# An antibody Fv against a DUF3906 protein

The surface this antibody covers on the DUF3906 domain-containing protein from Sporolactobacillus is a stretch of β-strands with neighbouring loops and part of a helix. It mixes hydrophobic side chains with charged ones, many of them acidic.

Target sequence: MDLYRFIVSTEEEEIPVVAAAESEEAAFRIADREIQHNFLKKPKITDIALIEKKTIRKTGAGYLIQARKSYE

Starting design: VH: QVQLVQSGAEVKKPGASVKVSCKASGYTFTSKDANWMRQAPGQGLEWMGWIVATVNFITYADKFQGRVTFTLDTSISTAYMELSRLRSDDTAVYYCARRQFDKEQFTRRDIWGQGTLVTVSS VL: DVVMTQSPLSLPVTLGQPASISCRSSQSLLFSENRNMLHWYLQKPGQSPQLLIYEASNRASGVPDRFSGSGSGTDFTLKISRVEAEDVGVYYCMQTLYVPFTFGQGTKLEIK

This is the structural model for those sequences.
Amino acid sequence: MDLYRFIVSTEEEEIPVVAAAESEEAAFRIADREIQHNFLKKPKITDIALIEKKTIRKTGAGYLIQARKSYE
Amino acid sequence: QVQLVQSGAEVKKPGASVKVSCKASGYTFTSKDANWMRQAPGQGLEWMGWIVATVNFITYADKFQGRVTFTLDTSISTAYMELSRLRSDDTAVYYCARRQFDKEQFTRRDIWGQGTLVTVSS
Amino acid sequence: DVVMTQSPLSLPVTLGQPASISCRSSQSLLFSENRNMLHWYLQKPGQSPQLLIYEASNRASGVPDRFSGSGSGTDFTLKISRVEAEDVGVYYCMQTLYVPFTFGQGTKLEIK
């Protein structure tokens, strides 16, 4: 079981997606499904990239996801 | 229409730094990302890394890690690449490519800048 | 890293004849059914690269229909049905499914 981090581009925005899956193929399906199921209108995916992968061990695994930094 | 305009050619000595700018123009430009590539004279394209400001993501190719910094100033639609501790094998044309939604084709595409020649010589 | 291997690296072609360029990736580039994150670029002499084909088989805006792309998974082909003088340059395949993004070595097309 691995933890996968994606950046998915749609017509309107870039969306970070994290999936836990047994294979890359499964992770791709999860990323697609999460985008399609979490919008009132189905967004058109215009690009996708797998940017990180790590093993989920007994102690756990995670990714820090930061919001866009505000400038000051 | 949409264009990426890069800063002009630079000549640098070994050990110096260079900062290349990449400004997007056009009323339809919406993307807040930039890929950076370089091409040494007579050589192929080499990916240097990617910045996606909207999700606070930056990655550098391993060979540049520790020497390169990407920034993006969204207020002026300008991406920057700074490469430090220059050496002669950093002589190359540096390209930015930034994504844009093409309303006529209904696709996301990348647009490439014209390139910036950086010459590093003693 | 995903290794992209192009063949041939040098391609002399007679005007008006077909040309074919192969690109092979070390990993499948298939994201979903019929969507492969593999793109073809042409760099004409003295110019920046320009997009020809995106997602293996889709022509970019303004690209003549003599250019076509095919393939899926790990094996991809760019074809030019009738080579014209303006087609001279270096052709690159590029994958964008896996960070770091990677290019093939380039194929230099020349008129012989």
């Amino acid at each position: 079981m691995d933890l996968y981090r994606f950046i998915v581009s749609t017509e309107e925005e870039e969306i970070p997606v994290v999936a836990a899956a047994e294979s890359e193929e499964a992770a791709f399906r999860i990323a697609d499904r999460e985008i399609q199921h979490n919008f009132l209108k189905k967004p058109k995916i215009t690009d996708i990239a797998l940017i990180e992968k790590k093993t989920i061990r007994k102690t756990g695994a995670g990714y820090l996801i930061q919001a866009r930094k505000s400038y000051e | 229409q949409v264009q990426l305009v890069q800063s002009g050619a630079e000549v640098k000595k070994p050990g110096a730094s260079v900062k290349v700018s990449c400004k997007a123009s056009g009323y339809t430009f919406t993307s807040k990302d930039a890929n950076w590539m370089r091409q040494a004279p007579g050589q192929g394209l080499e990916w240097m890394g990617w910045i996606v400001a909207t999700v606070n993501f930056i990655t550098y190719a391993d060979k540049f890690q520790g020497r390169v910094t990407f920034t993006l100033d969204t207020s002026i639609s300008t991406a920057y690449m700074e490469l430090s501790r220059l050496r002669s094998d950093d002589t190359a044309v540096y390209y930015c490519a930034r994504r844009q939604f093409d309303k006529e084709q209904f696709t996301r595409r990348d647009i490439w800048g014209q390139g910036t020649l950086v010459t590093v010589s003693s | 890293d995903v290794v992209m291997t192009q063949s041939p690296l040098s391609l002399p072609v007679t005007l008006g004849q077909p040309a074919s360029i192969s690109c092979r990736s070390s990993q499948s580039l298939l994201f979903s059914e019929n969507r492969n994150m593999l793109h073809w670029y042409l760099q004409k002499p003295g110019q920046s690269p320009q997009l020809l084909i995106y997602e293996a088989s889709n022509r970019a805006s303004g690209v003549p229909d003599r250019f076509s792309g095919s393939g899926s998974g790990t094996d991809f082909t760019l074809k030019i049905s009738r080579v014209e003088a303006e087609d001279v340059g270096v052709y690159y395949c590029m994958q964008t499914l896996y960070v770091p993004f990677t290019f093939g070595q380039g194929t230099k097309l020349e008129i012989k």

All structures and outcomes here are model predictions, untested by experiment. Antibody residues carry H: (heavy chain) or L: (light chain), and target residues have no prefix. Numbering runs sequentially along each chain rather than following an antibody scheme.

## Step 1

Q: What does H:R99N do in CDR-H3?

A: It is predicted to destabilize the complex greatly. H:Arg99 forms a salt bridge with Asp47, and the variant cannot be placed reliably on the target. Asparagine probably lacks both the charge and the reach for this carboxylate.

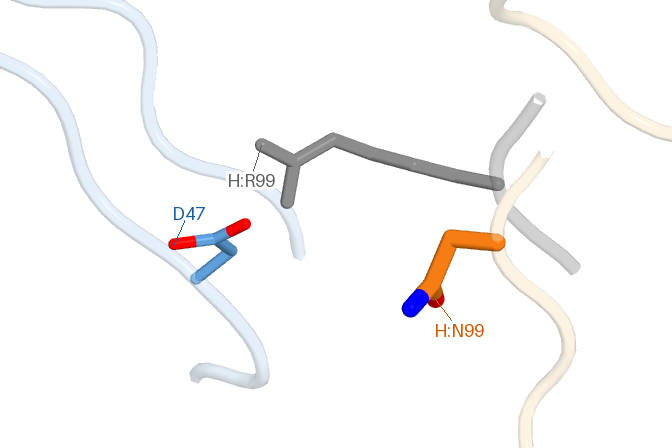
H:R99N near Asp47, overlaid on the earlier pose, with the old side chain gray, the new one orange and the target blue. These views use one predicted model apiece and draw its polar contacts as dashes; only those that persist from model to model count as bonds in the text.

## Step 2

Q: How does H:R108H, in the same loop, compare with the start?

A: The modelled interface deteriorates sharply. H:Arg108 pairs with Glu14, hydrogen-bonds to the Thr10 backbone and rests against Thr46. Histidine, shorter and mostly neutral, is unlikely to do the same, and its placement is uncertain.

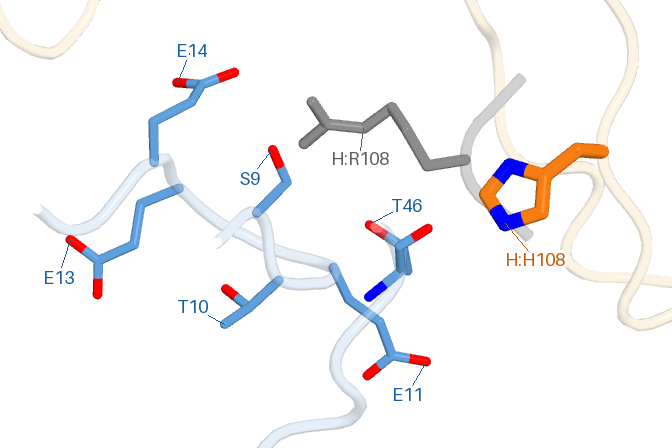
H:R108H overlaid on the earlier pose, near Thr10, Glu14 and Thr46.

## Step 3

Q: What follows from H:V52T in CDR-H2?

A: The modelled interface deteriorates. H:Val52 lies against Ile7 and Glu14, while the variant has no dependable pose. Threonine keeps the shape but trades a methyl for a hydroxyl, suggesting that this spot prefers a nonpolar group.

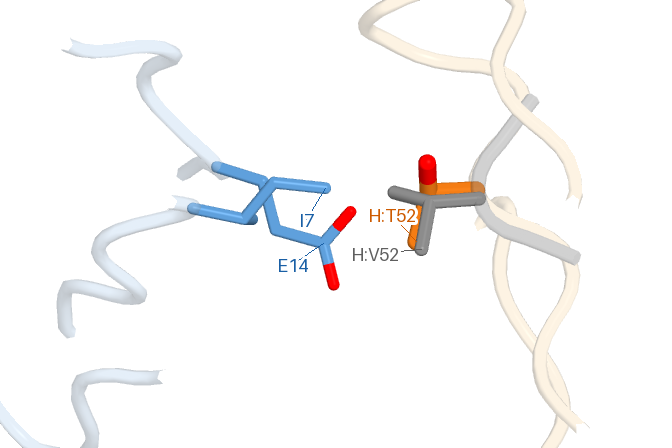
H:V52T beside Ile7 and Glu14.

## Step 4

Q: How does L:F31V fare in CDR-L1?

A: It is predicted to destabilize the complex. The L:Phe31 ring touches Phe28 on the helix and Ile48 on a strand. Valine may be too small to span them, though the variant's geometry is unresolved.

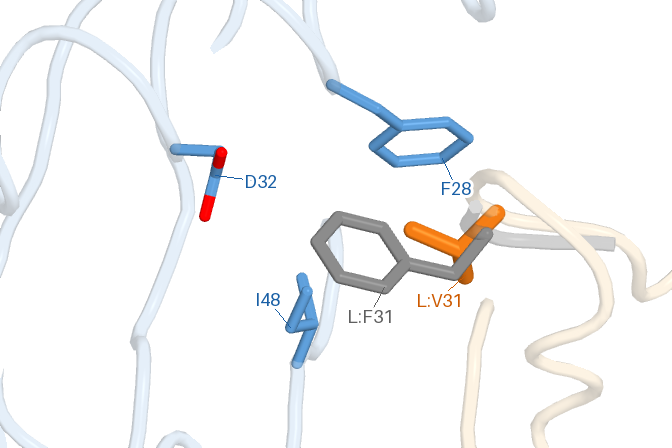
L:F31V with Phe28, Asp32 and Ile48.

## Step 5

Q: And L:F31M at the same position?

A: The modelled interface deteriorates severely, again without a trustworthy pose. Methionine is longer than valine but flexible. Together, these variants suggest that Phe28 and Ile48 favor a flat aromatic ring over hydrophobicity alone.

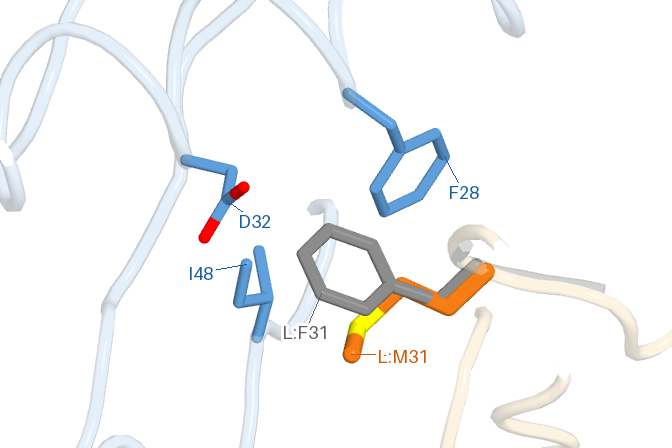
L:F31M with Phe28, Asp32 and Ile48.

## Step 6

Q: What happens with H:N56F/L:T96N, in CDR-H2 and CDR-L3?

A: The modelled interface improves, and this becomes the best design so far. H:Asn56 hydrogen-bonds to Gln66; phenylalanine gives up that bond but spreads across Gln66, Ala67, Arg68 and Tyr71. L:Thr96 only grazes Asp47, Ile48 and Ala49, whereas asparagine hydrogen-bonds to Asp47.

Nearby, L:Phe31 gains contact with Ile45, and L:Leu97 meets Ile48 as L:Met37 leaves it. The broader packing, the new hydrogen bond or both may help, since neither mutation is tried alone.

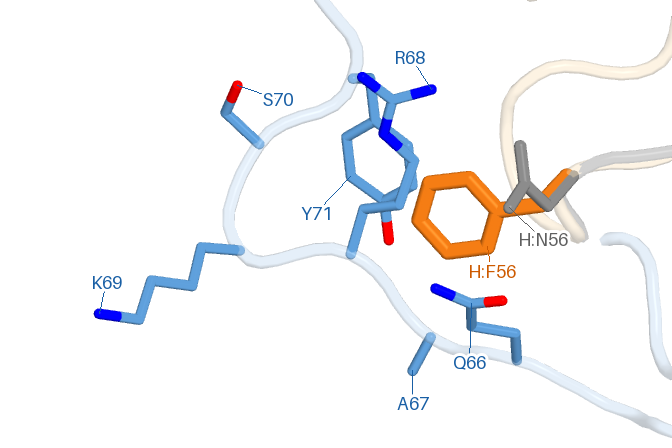
H:N56F beside the target segment from Gln66 to Tyr71.

## Step 7

Q: With that pair in place, what does L:Y98L do in CDR-L3?

A: It is predicted to destabilize the complex, so tyrosine stays. L:Tyr98 hydrogen-bonds to Glu24 and leans on both Glu24 and Leu50. Leucine retains only Leu50, and L:Leu97 loses Ile48. These losses may matter because no new contact offsets them.

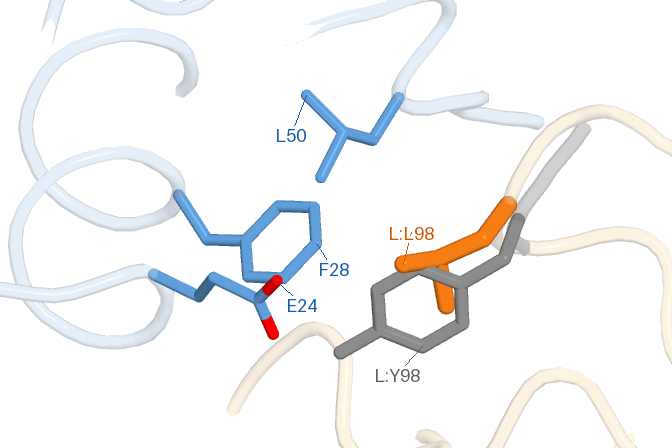
L:Y98L with Glu24, Phe28 and Leu50.

## Step 8

Q: What is the effect of H:Q100G in CDR-H3?

A: It is predicted to stabilize the complex and is carried forward. Neither residue makes lasting contact with the target, but L:Phe31 now reaches Asp32 and L:Tyr98 meets Phe28. Glycine may let the loop settle differently; direct contacts do not explain the gain.

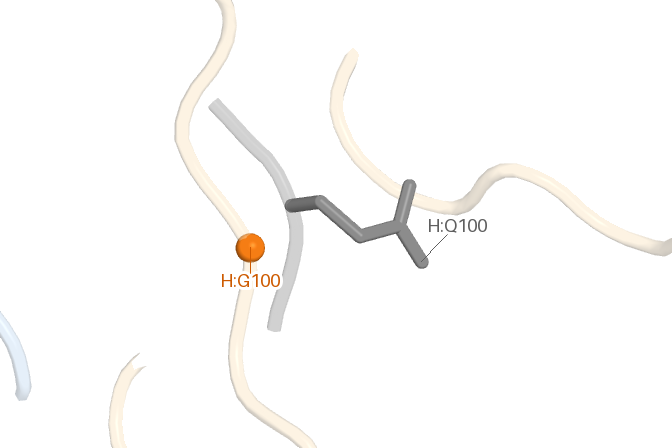
H:Q100G, with no target residue close enough to draw.

## Step 9

Q: What about the adjacent mutation H:F101N?

A: The modelled interface deteriorates greatly. H:Phe101 sits against Glu11, Lys44 and Thr46, whose side chains offer carbon surfaces despite their polar groups. A small amide probably cannot cover these, and the variant finds no convincing position.

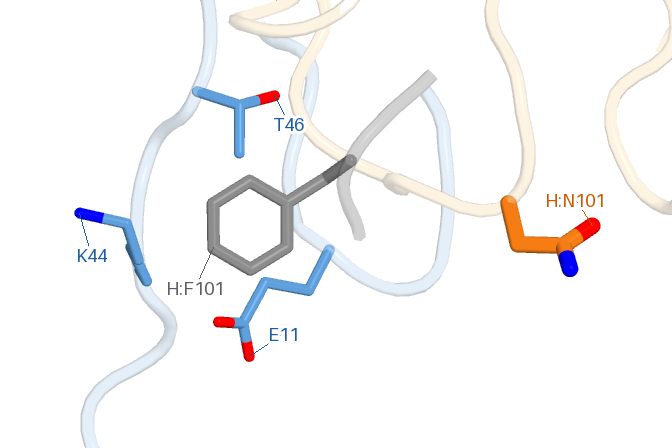
H:F101N overlaid on the earlier pose, near Glu11, Lys44 and Thr46.

## Step 10

Q: How does L:Y98I compare with the best design so far?

A: The modelled interface improves, and the mutation is kept. Tyrosine here touches Glu24, Phe28 and Leu50; isoleucine touches only Leu50, and L:Leu97 again loses Ile48. This time, however, L:Gln27 gains a hydrogen bond to Glu24 and L:Met37 meets Asp47, which may compensate.

Isoleucine's β-branching could suit a backbone that hydrogen-bonds to the target strand on either side, through L:Leu97 and L:Val99. But leucine was tried without H:Q100G, so shape may not be the whole difference.

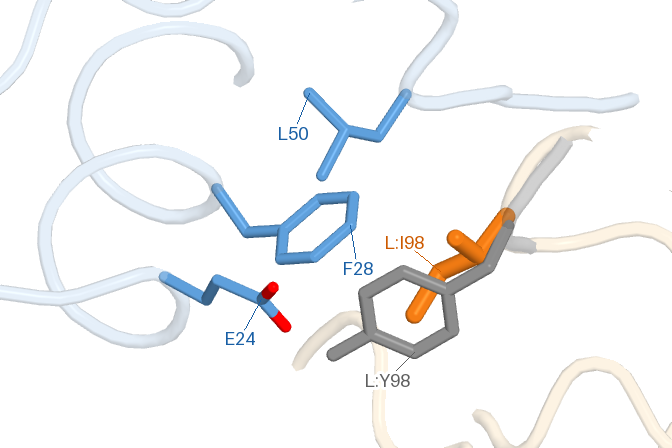
L:Y98I with Glu24, Phe28 and Leu50.

## Step 11

Q: What does H:F57D do in CDR-H2?

A: It is predicted to destabilize the complex strongly. H:Phe57 covers Ile7 and Ile51, and the variant cannot be positioned with confidence. A carboxylate would likely pay to shed water against these nonpolar side chains.

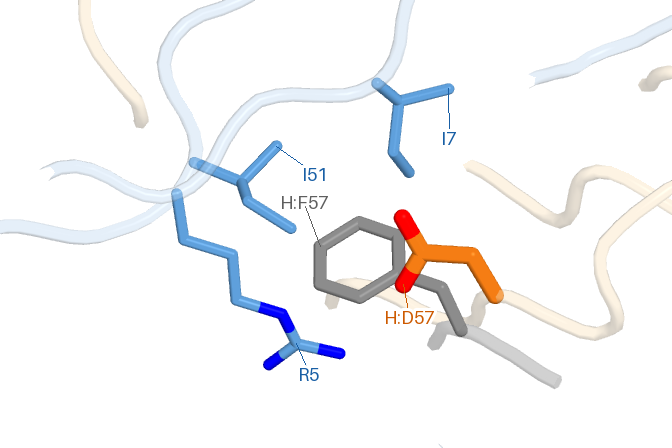
H:F57D overlaid on the earlier pose, near Arg5, Ile7 and Ile51.

## Step 12

Q: What comes of H:V52Y/L:N34D, in CDR-H2 and CDR-L1?

A: The modelled interface deteriorates sharply, leaving no reliable arrangement. Beforehand, H:Val52 fits against Ile7 and Glu14, while L:Asn34 has no consistent target partner. Either added bulk or added negative charge could be responsible.

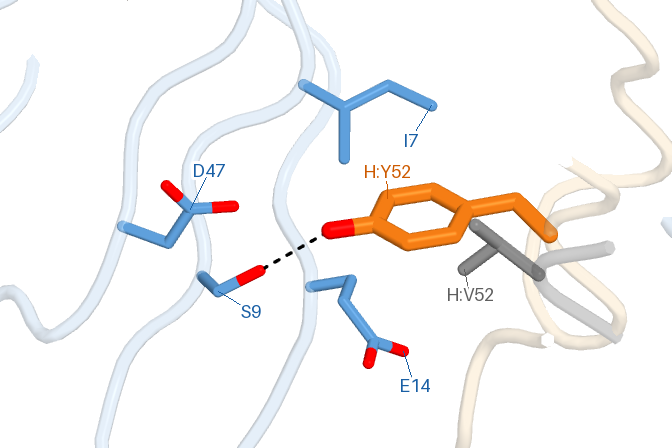
H:V52Y from the paired mutations, with Ile7, Ser9, Glu14 and Asp47.

## Step 13

Q: What does H:V52Y do alone?

A: It too is predicted to destabilize the complex greatly, with an equally unresolved pose. Tyrosine thus suffices for a large loss, and the effect of L:N34D remains unknown. Taken with threonine, this suggests that the space by Ile7 and Glu14 suits something both small and nonpolar.

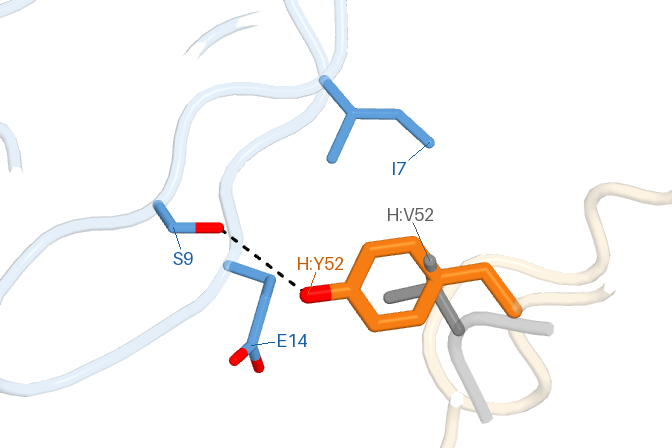
H:V52Y with Ile7, Ser9 and Glu14.

## Step 14

Q: How does L:L30V fare in CDR-L1?

A: The modelled interface is essentially unchanged, and leucine stays. L:Leu30 makes no persistent target contact and valine merely brushes Phe28, so there is probably little to gain or lose.

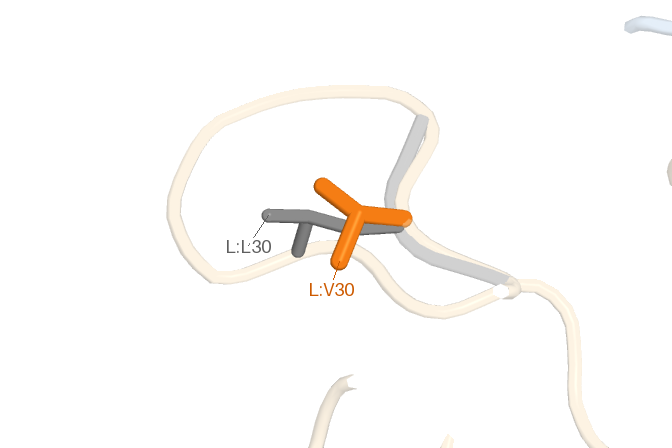
L:L30V, with no target residue close enough to draw.

## Step 15

Q: What results from H:K103Y in CDR-H3?

A: The mutation is predicted to destabilize the complex and is dropped. The salt bridge from H:Lys103 to Glu12 gives way to a hydrogen bond between tyrosine and the Glu11 backbone. On this acidic loop, a neutral donor seems a poor exchange for a positive charge.

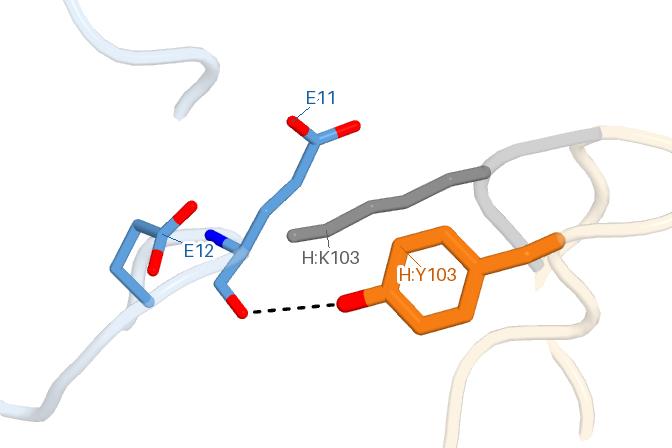
H:K103Y with Glu11 and Glu12.

## What this target wants from a binder

The best design overall carries H:N56F/H:Q100G/L:T96N/L:Y98I. Its modelled interface is much improved over the start, though predicted with only moderate confidence.

Final design: VH: QVQLVQSGAEVKKPGASVKVSCKASGYTFTSKDANWMRQAPGQGLEWMGWIVATVFFITYADKFQGRVTFTLDTSISTAYMELSRLRSDDTAVYYCARRGFDKEQFTRRDIWGQGTLVTVSS VL: DVVMTQSPLSLPVTLGQPASISCRSSQSLLFSENRNMLHWYLQKPGQSPQLLIYEASNRASGVPDRFSGSGSGTDFTLKISRVEAEDVGVYYCMQNLIVPFTFGQGTKLEIK

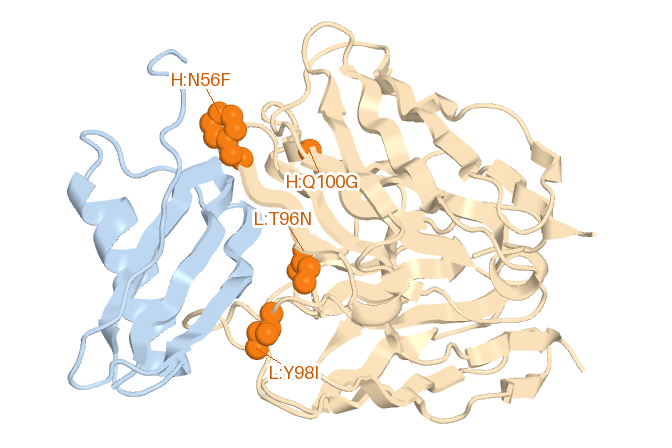
The final complex, with the target pale blue, the binder pale orange and the mutated side chains as orange spheres.

The predictions favor positive charge in CDR-H3, facing the acidic residues. H:Lys103 pairs with Glu12, while H:Arg99 and H:Arg108 both pair with Asp47 in the final model, the latter having moved from Glu14.

They also favor aromatic rings at H:Phe57 over Ile7 and Ile51, at L:Phe31 by Phe28 and Ile48, and at H:Phe101 against Glu11, Lys44 and Thr46. The H:Val52 site prefers a compact nonpolar side chain. In CDR-L3, L:Leu97 and L:Val99 make backbone hydrogen bonds with Leu50, with L:Ile98 favored between them. H:Phe56 and L:Asn96 are supported as a pair, and H:Gly100 appears to help indirectly.

The changes to avoid, according to the predictions, are removing the CDR-H3 positive charges, replacing those phenylalanines with nonaromatic residues, and putting polar groups, negative charge or excess bulk against Ile7.